Client: The target is a glutaredoxin family protein.

Target sequence: MTLYGRPGCHLCDDARDIVRRIHAEVPFHLQDVDIESDDALHKRYLERIPVLVLDGEELYDFFVDEADLRARLSTAPNHYSPGLG

Starting minibinder: MSEEERRREREEIFEMLERAKERIFRRMQRLYRGAKSPRERRLRRMAAMLYEMMSSLMQEIEERGVDNLSEEELMRIIREFLGLLMMAEMLLQ

Predicted starting complex, target first:
Amino acid sequence: MTLYGRPGCHLCDDARDIVRRIHAEVPFHLQDVDIESDDALHKRYLERIPVLVLDGEELYDFFVDEADLRARLSTAPNHYSPGLG
Amino acid sequence: MSEEERRREREEIFEMLERAKERIFRRMQRLYRGAKSPRERRLRRMAAMLYEMMSSLMQEIEERGVDNLSEEELMRIIREFLGLLMMAEMLLQ
Repeated sequence: MTLYGRPGCHLCDDARDIVRRIHAEVPFHLQDVDIESDDALHKRYLERIPVLVLDGEELYDFFVDEADLRARLSTAPNHYSPGLG
Repeated sequence: MSEEERRREREEIFEMLERAKERIFRRMQRLYRGAKSPRERRLRRMAAMLYEMMSSLMQEIEERGVDNLSEEELMRIIREFLGLLMMAEMLLQ
């Protein structure tokens, strides 16, 4: 899972908080990417942030839907072992 | 009004604005999610802009501190926030 955003973006902060809350309950790999670190990312995402990408698919822009994301992560098995506490 | 009572009242106002903003966030989460048309994407971007402006006003209060705002500054922030809130509610209809 990759979250594209930038510093000073309130919606990006809200998206990060949502993802961190879910991450505390559901194991997944999270990559938090600052689009200002790369001109191509900046050009692609600037007017669309935050953007959340899961398995190569852009799921959300602007407003991350926590309930929908939880549902997707619960029904889409990933390749990790859930038996570790 | 004592300084303590004024501080408490301002903290309550701040909390009320935060709760209103949170309710708007939850409603906007579904506003044209996965928008495919230019119109739907424009509306979602507009909602995002309104929410960012509300968040910036809340940050102004947090950075200044509720005790350090003049009555005029606080009233301006509240008025602007409520205007943004009304526009956001119109989008959600």

Consultant: Every structure and binding outcome here comes from prediction, not measurement.

Client: What does Q29K do to the binder?

Consultant: Predicted affinity is much lower. Gln29, on the binder's first helix, hydrogen-bonds to the backbone of target Val64 and rests against Val64 and Asp65. With lysine there is no reliable bound model, so losing that bond is only a possible cause.

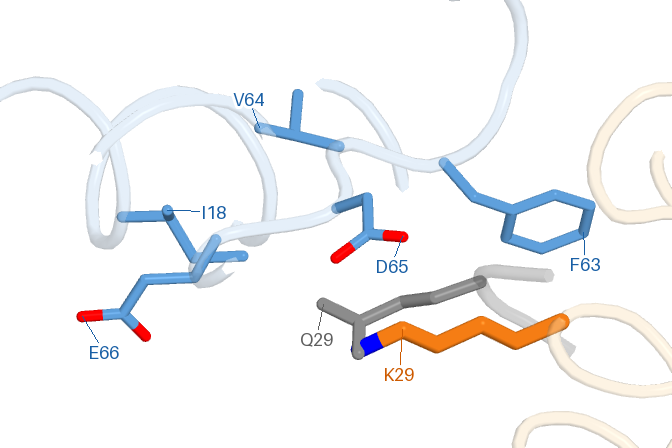
Q29K near target Phe63, Val64 and Asp65, with the old side chain gray, the new one orange and target residues blue. Here and below, any dashes link polar atoms that lie close in one sampled model; the description keeps to bonds found in a majority of the models.

Client: And E52D, on the second helix?

Consultant: Predicted binding is reduced. Binder Glu52 hydrogen-bonds to the backbone of target His10 and Leu11. Aspartate keeps the charge but may be too short to reach both, though this mutant's placement is uncertain.

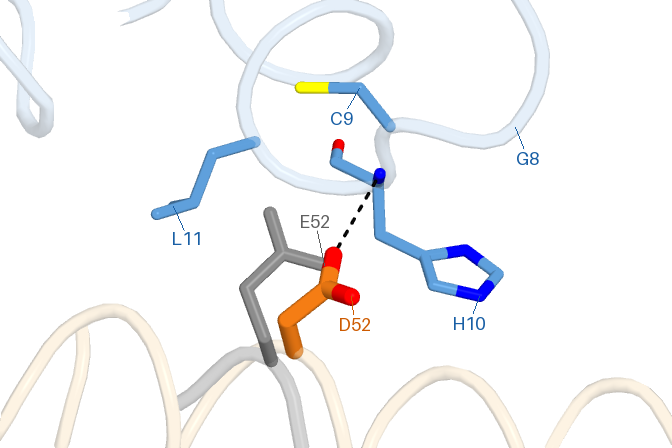
E52D beside target Cys9, His10 and Leu11.

Client: How does F25L fare?

Consultant: Predicted binding is essentially unchanged, and the baseline keeps Phe25. Its ring touches target Leu11, Asp14, Ile18 and Phe63, whereas leucine reaches only Asp14 and Phe63. Hydrogen bonds to the target backbone also disappear elsewhere, so the contacts don't explain the tolerance.

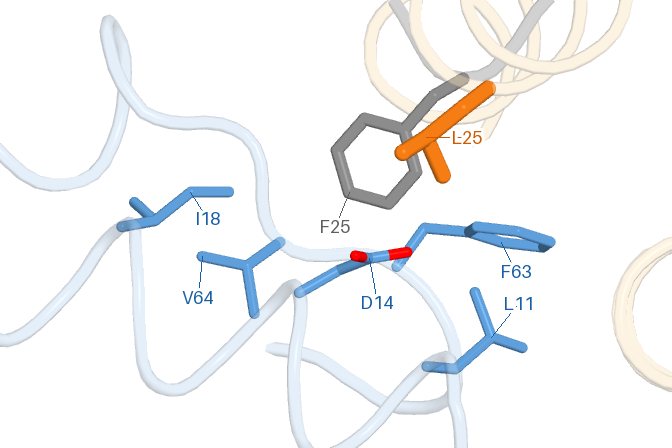
F25L among target Leu11, Asp14, Ile18 and Phe63.

Client: What about R44K?

Consultant: This mutant is predicted to bind much more tightly and becomes the baseline. Like arginine, binder Lys44 forms a salt bridge and a backbone hydrogen bond with target Asp61 and lies against Phe62. It gives up a hydrogen bond to the backbone of target Phe63 but packs against that residue and Asp61. The slimmer side chain may fit better here, even though the binder's first helix sheds some contacts.

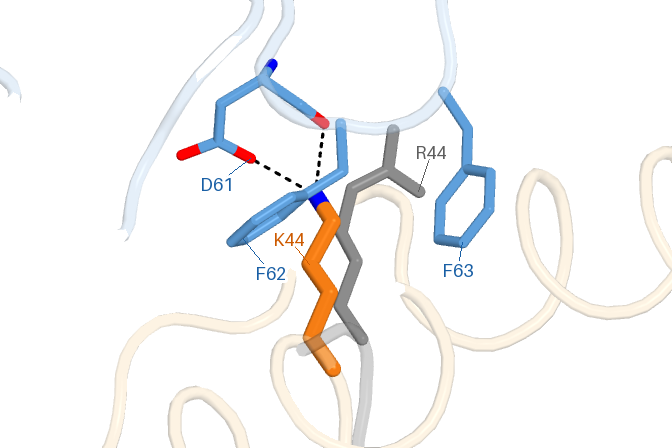
R44K against target Asp61, Phe62 and Phe63.

Client: With Lys44 in place, what does R41E do?

Consultant: The calculation strongly disfavors it. Binder Arg41 forms a salt bridge with target Asp61, despite lying near the target's positive Arg48. Glutamate puts a negative charge beside Asp61, probably repelling it, and binder Lys44 loses its backbone hydrogen bond there.

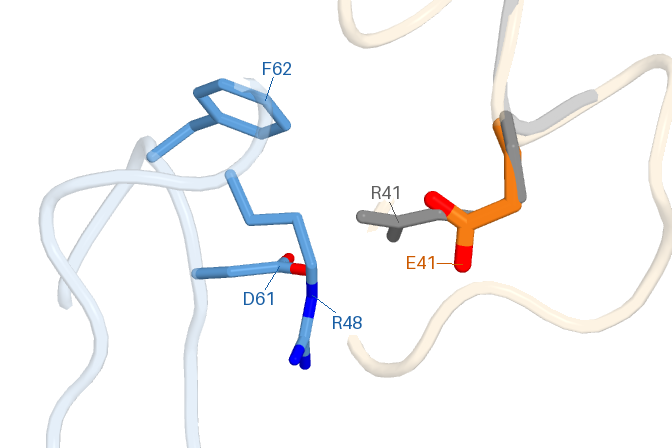
R41E near target Arg48, Asp61 and Phe62.

Client: What happens with S55V?

Consultant: Predicted affinity is far lower. Binder Ser55 sits against target His10. Branched, nonpolar valine might crowd that ring, but there is no dependable pose to confirm it.

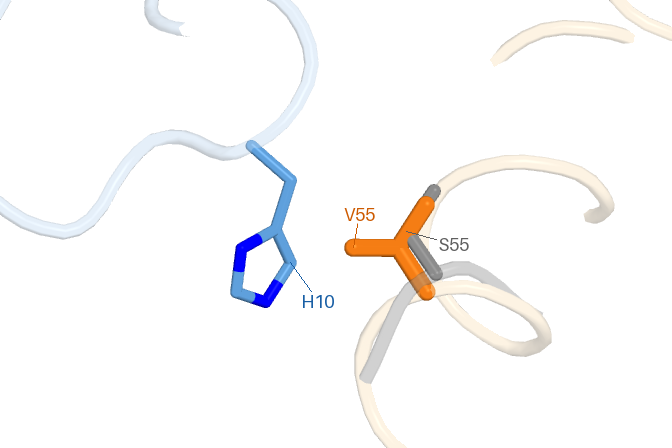
S55V beside target His10.

Client: And R41Q?

Consultant: It is expected to be a much weaker binder. Glutamine only grazes target Asp61 and Phe62; the salt bridge from position 41 is gone, as is binder Lys44's backbone hydrogen bond. Since a neutral replacement is also costly, the positive charge itself seems to matter.

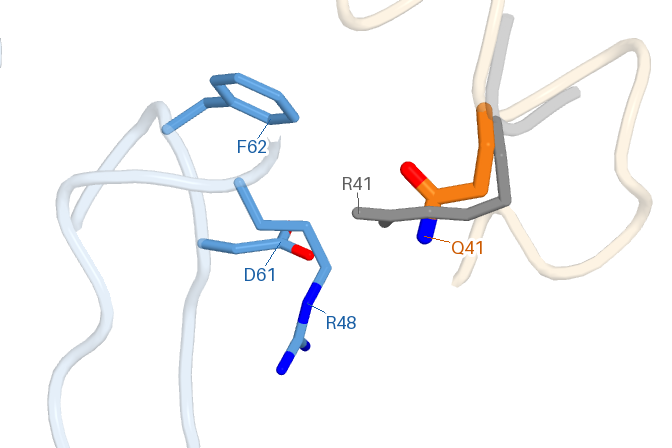
R41Q near target Arg48, Asp61 and Phe62.

Client: How does E52L compare with the baseline?

Consultant: Predicted binding is sharply reduced. Binder Glu52 nestles against target Cys9, His10 and Leu11, accepting backbone hydrogen bonds from the latter two. Leucine cannot accept any, which may be why no convincing complex emerges.

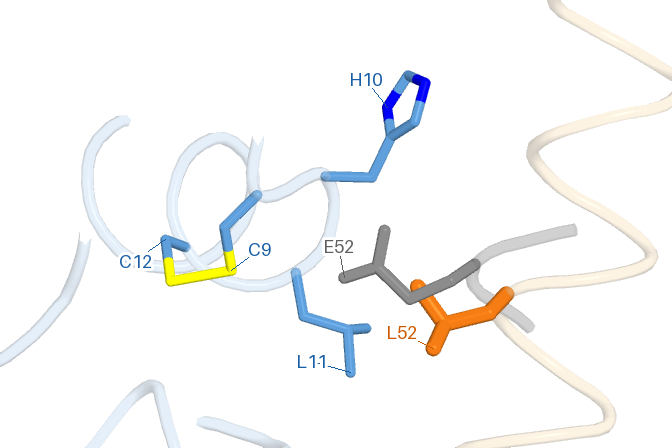
E52L beside target Cys9, His10 and Leu11.

Client: What about E52F?

Consultant: This too is predicted to bind far more weakly, with no trustworthy pose. An aromatic ring offers more surface, but apparently that cannot replace a carboxylate facing the target's backbone NH groups.

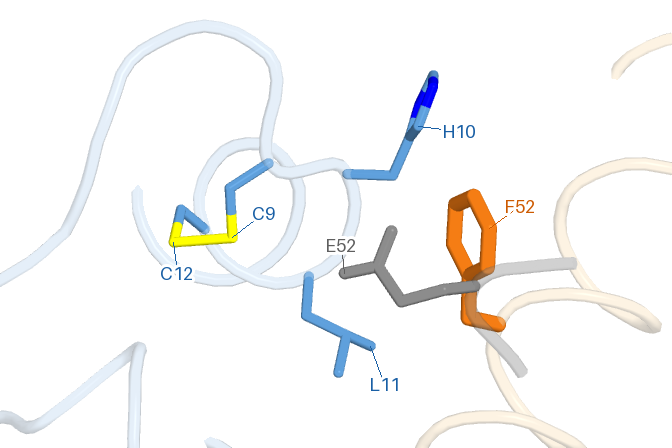
E52F beside target Cys9, His10 and Leu11.

Client: And E52D, now on the Lys44 baseline?

Consultant: Predicted affinity is much lower. Aspartate keeps the backbone hydrogen bond to target His10 but loses the one to Leu11, along with packing against Cys9 and Leu11. Binder Ala48 gains contact with target Phe63, evidently too little to compensate. This suggests that glutamate's length matters as well as its charge.

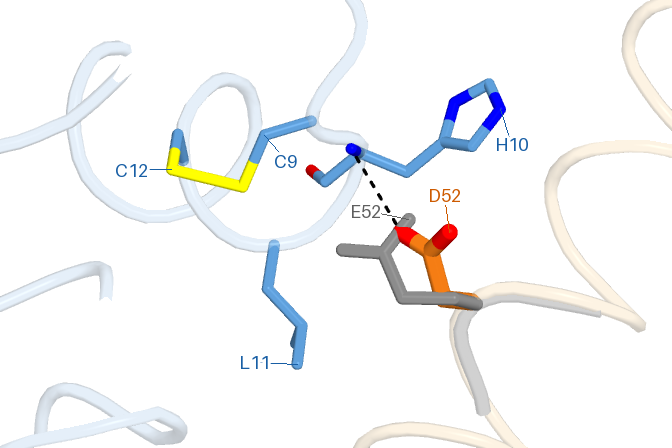
E52D with target Cys9, His10, Leu11 and Cys12.

Client: What does M28R do?

Consultant: It is disfavored by the calculation. Binder Met28 leans on target Phe63, while arginine finds no lasting partner. Binder Leu31 and Tyr32 pick up contacts with that ring, but binder Phe25 and Gln29 lose some of their packing. Nonpolar methionine seems the better match for this aromatic patch.

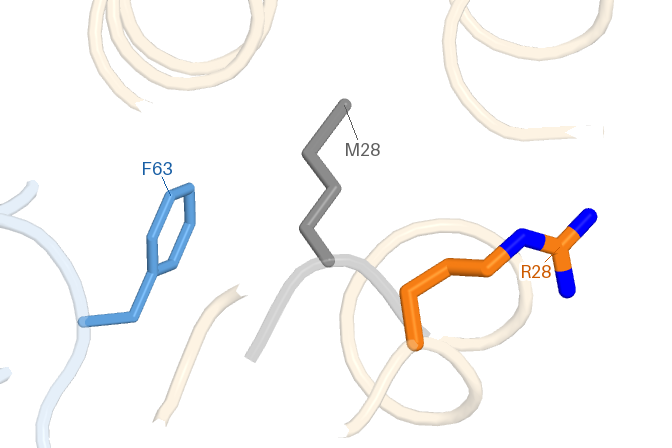
M28R near target Phe63.

Client: How about E40V?

Consultant: Predicted binding is greatly reduced, although neither side chain steadily touches the target. Binder Lys44 loses its backbone hydrogen bond to target Asp61, and target Phe63 loses contact with binder Gln29 and Lys44 while gaining Ala48. The effect looks indirect, perhaps because valine suits a helix less well than glutamate.

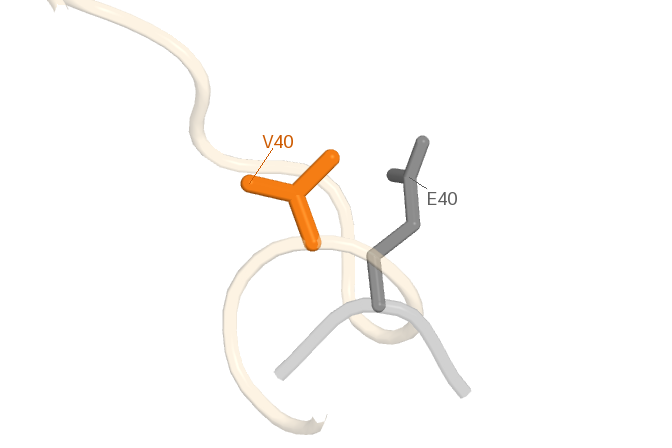
E40V on the binder, with no target residue close enough to draw.

Client: What is the outcome for Y51V?

Consultant: The mutant is predicted to bind much more weakly. Binder Tyr51 lies against target Leu11 and Phe63 and hydrogen-bonds to Asp14. Valine retains only the Leu11 contact. Despite some new packing elsewhere, it probably lacks the reach and the hydroxyl needed to span this site.

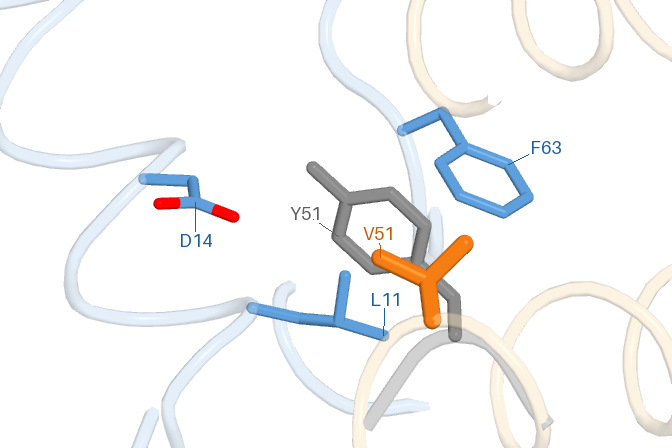
Y51V among target Leu11, Asp14 and Phe63.

Client: And F25Y?

Consultant: Predicted affinity is higher, and Tyr25 joins Lys44 in the baseline. The ring keeps phenylalanine's contacts with target Leu11 and Phe63 and adds Ile18, while the hydroxyl hydrogen-bonds to the backbone of target Val64. The likely benefit is a polar anchor added to existing hydrophobic packing.

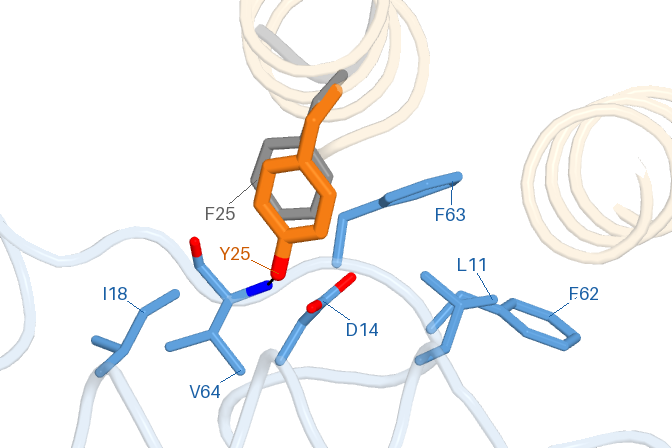
F25Y among target Leu11, Ile18, Phe63 and Val64.

Client: On that baseline, what does Q29N do?

Consultant: Predicted binding is reduced. Binder Gln29 now rests against target Phe63 and Asp65. The shorter asparagine keeps both contacts and even adds a hydrogen bond to the backbone of target Val64, so the contacts don't account for the decline.

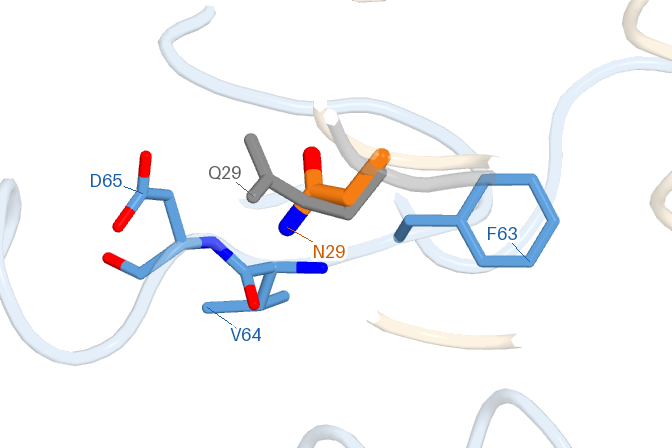
Q29N beside target Phe63, Val64 and Asp65.

Client: How does A47G fare?

Consultant: Predicted affinity is about the same, so Ala47 stays. Alanine and glycine both merely brush target Phe63, suggesting that the methyl group adds little to the interface.

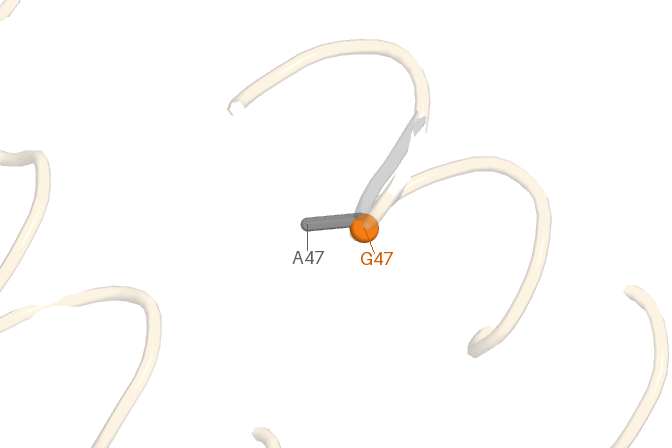
A47G on the binder, with no target residue drawn.

Client: What about Q29K, with Tyr25 and Lys44 present?

Consultant: It is strongly disfavored by the calculation. Lysine touches target Phe63 and Asp65 just as glutamine does, leaving the penalty unexplained. Together with the asparagine mutant, it suggests a preference for a neutral amide of glutamine's length.

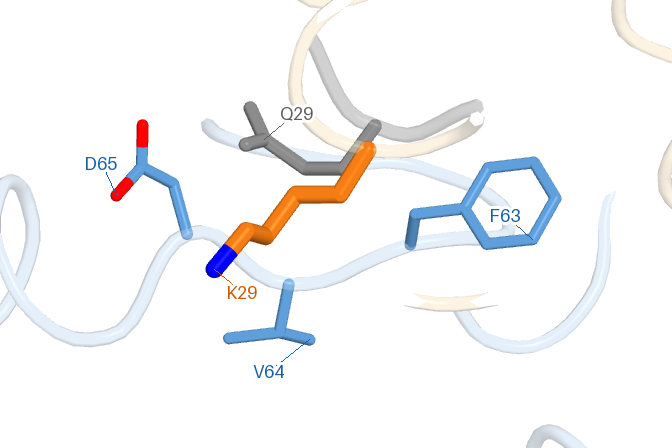
Q29K beside target Phe63, Val64 and Asp65.

Client: And G34N?

Consultant: Predicted binding is effectively unchanged, and the baseline keeps glycine. Neither residue makes sustained contact with the target from this binder loop, which probably explains the tolerance.

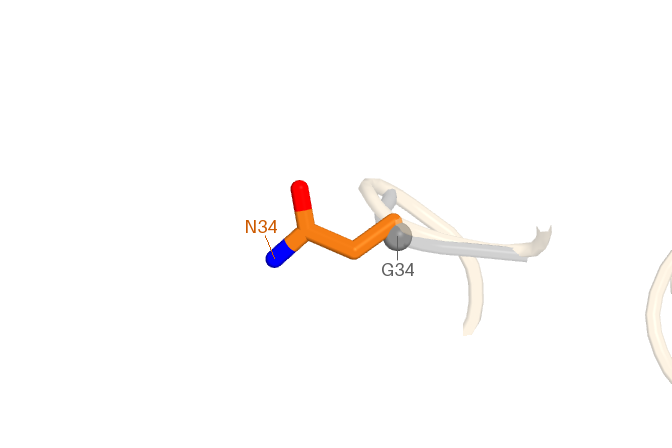
G34N on the binder, with no target residue close enough to draw.

Client: What does R41E do on the current baseline?

Consultant: It is again expected to be a far weaker binder. A like-charge pairing replaces the salt bridge to target Asp61. Binder Lys44 loses its backbone hydrogen bond there, and binder Arg45 loses its salt bridge to target Glu47. A new hydrogen bond from binder Gln29 to target Val64 apparently cannot offset this.

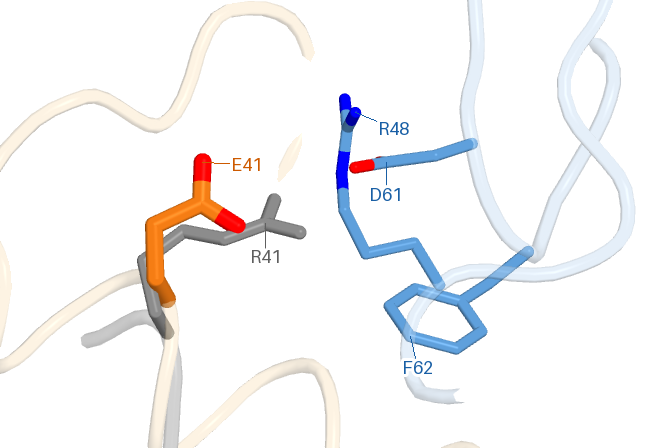
R41E with target Arg48, Asp61 and Phe62.

Client: Which design comes out best overall?

Consultant: The one carrying F25Y+R44K. Its predicted affinity is much higher than the starting design's, and its interface is modelled with confidence.

Final sequence: MSEEERRREREEIFEMLERAKERIYRRMQRLYRGAKSPRERRLKRMAAMLYEMMSSLMQEIEERGVDNLSEEELMRIIREFLGLLMMAEMLLQ

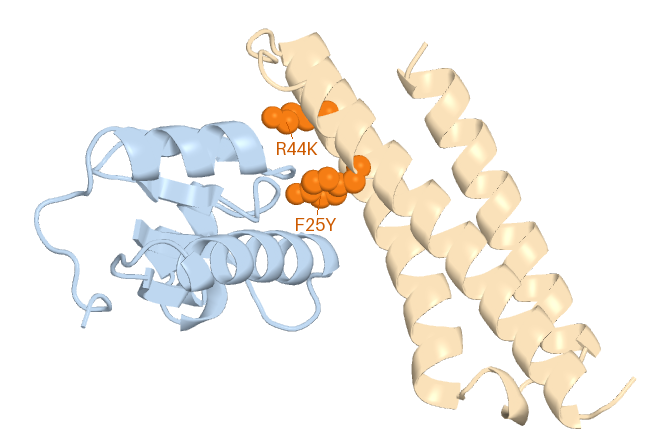
The final complex, with the target pale blue, the binder pale orange and the side chains of F25Y+R44K as orange spheres.

Client: So what does this target want from a binder?

Consultant: The predictions favor hydrophobic cover over target Leu11, Ile18, Phe62 and Phe63, supplied by binder Tyr25, Met28, Ala48 and Tyr51. Tyrosine suits positions 25 and 51, probably because each ring packs while its hydroxyl finds a partner, target Val64 and Asp14 respectively.

Around target Asp61, they favor positive binder side chains: arginine at 41 and lysine at 44. Binder Arg33 and Arg45 add salt bridges to target Asp65 and Glu47, though no mutant isolates their value.

At target His10 and Leu11, they favor binder Glu52, long enough to hydrogen-bond to the backbone of both, with a small serine at 55. Binder Ser56 and Gln59 also hydrogen-bond to His10. At binder position 29, glutamine is preferred over asparagine or lysine.

The calculation argues against removing the positive charge at 41, shortening Glu52 or making it hydrophobic, putting arginine at 28, and placing valine at 51, 55 or even 40, which lies off the interface.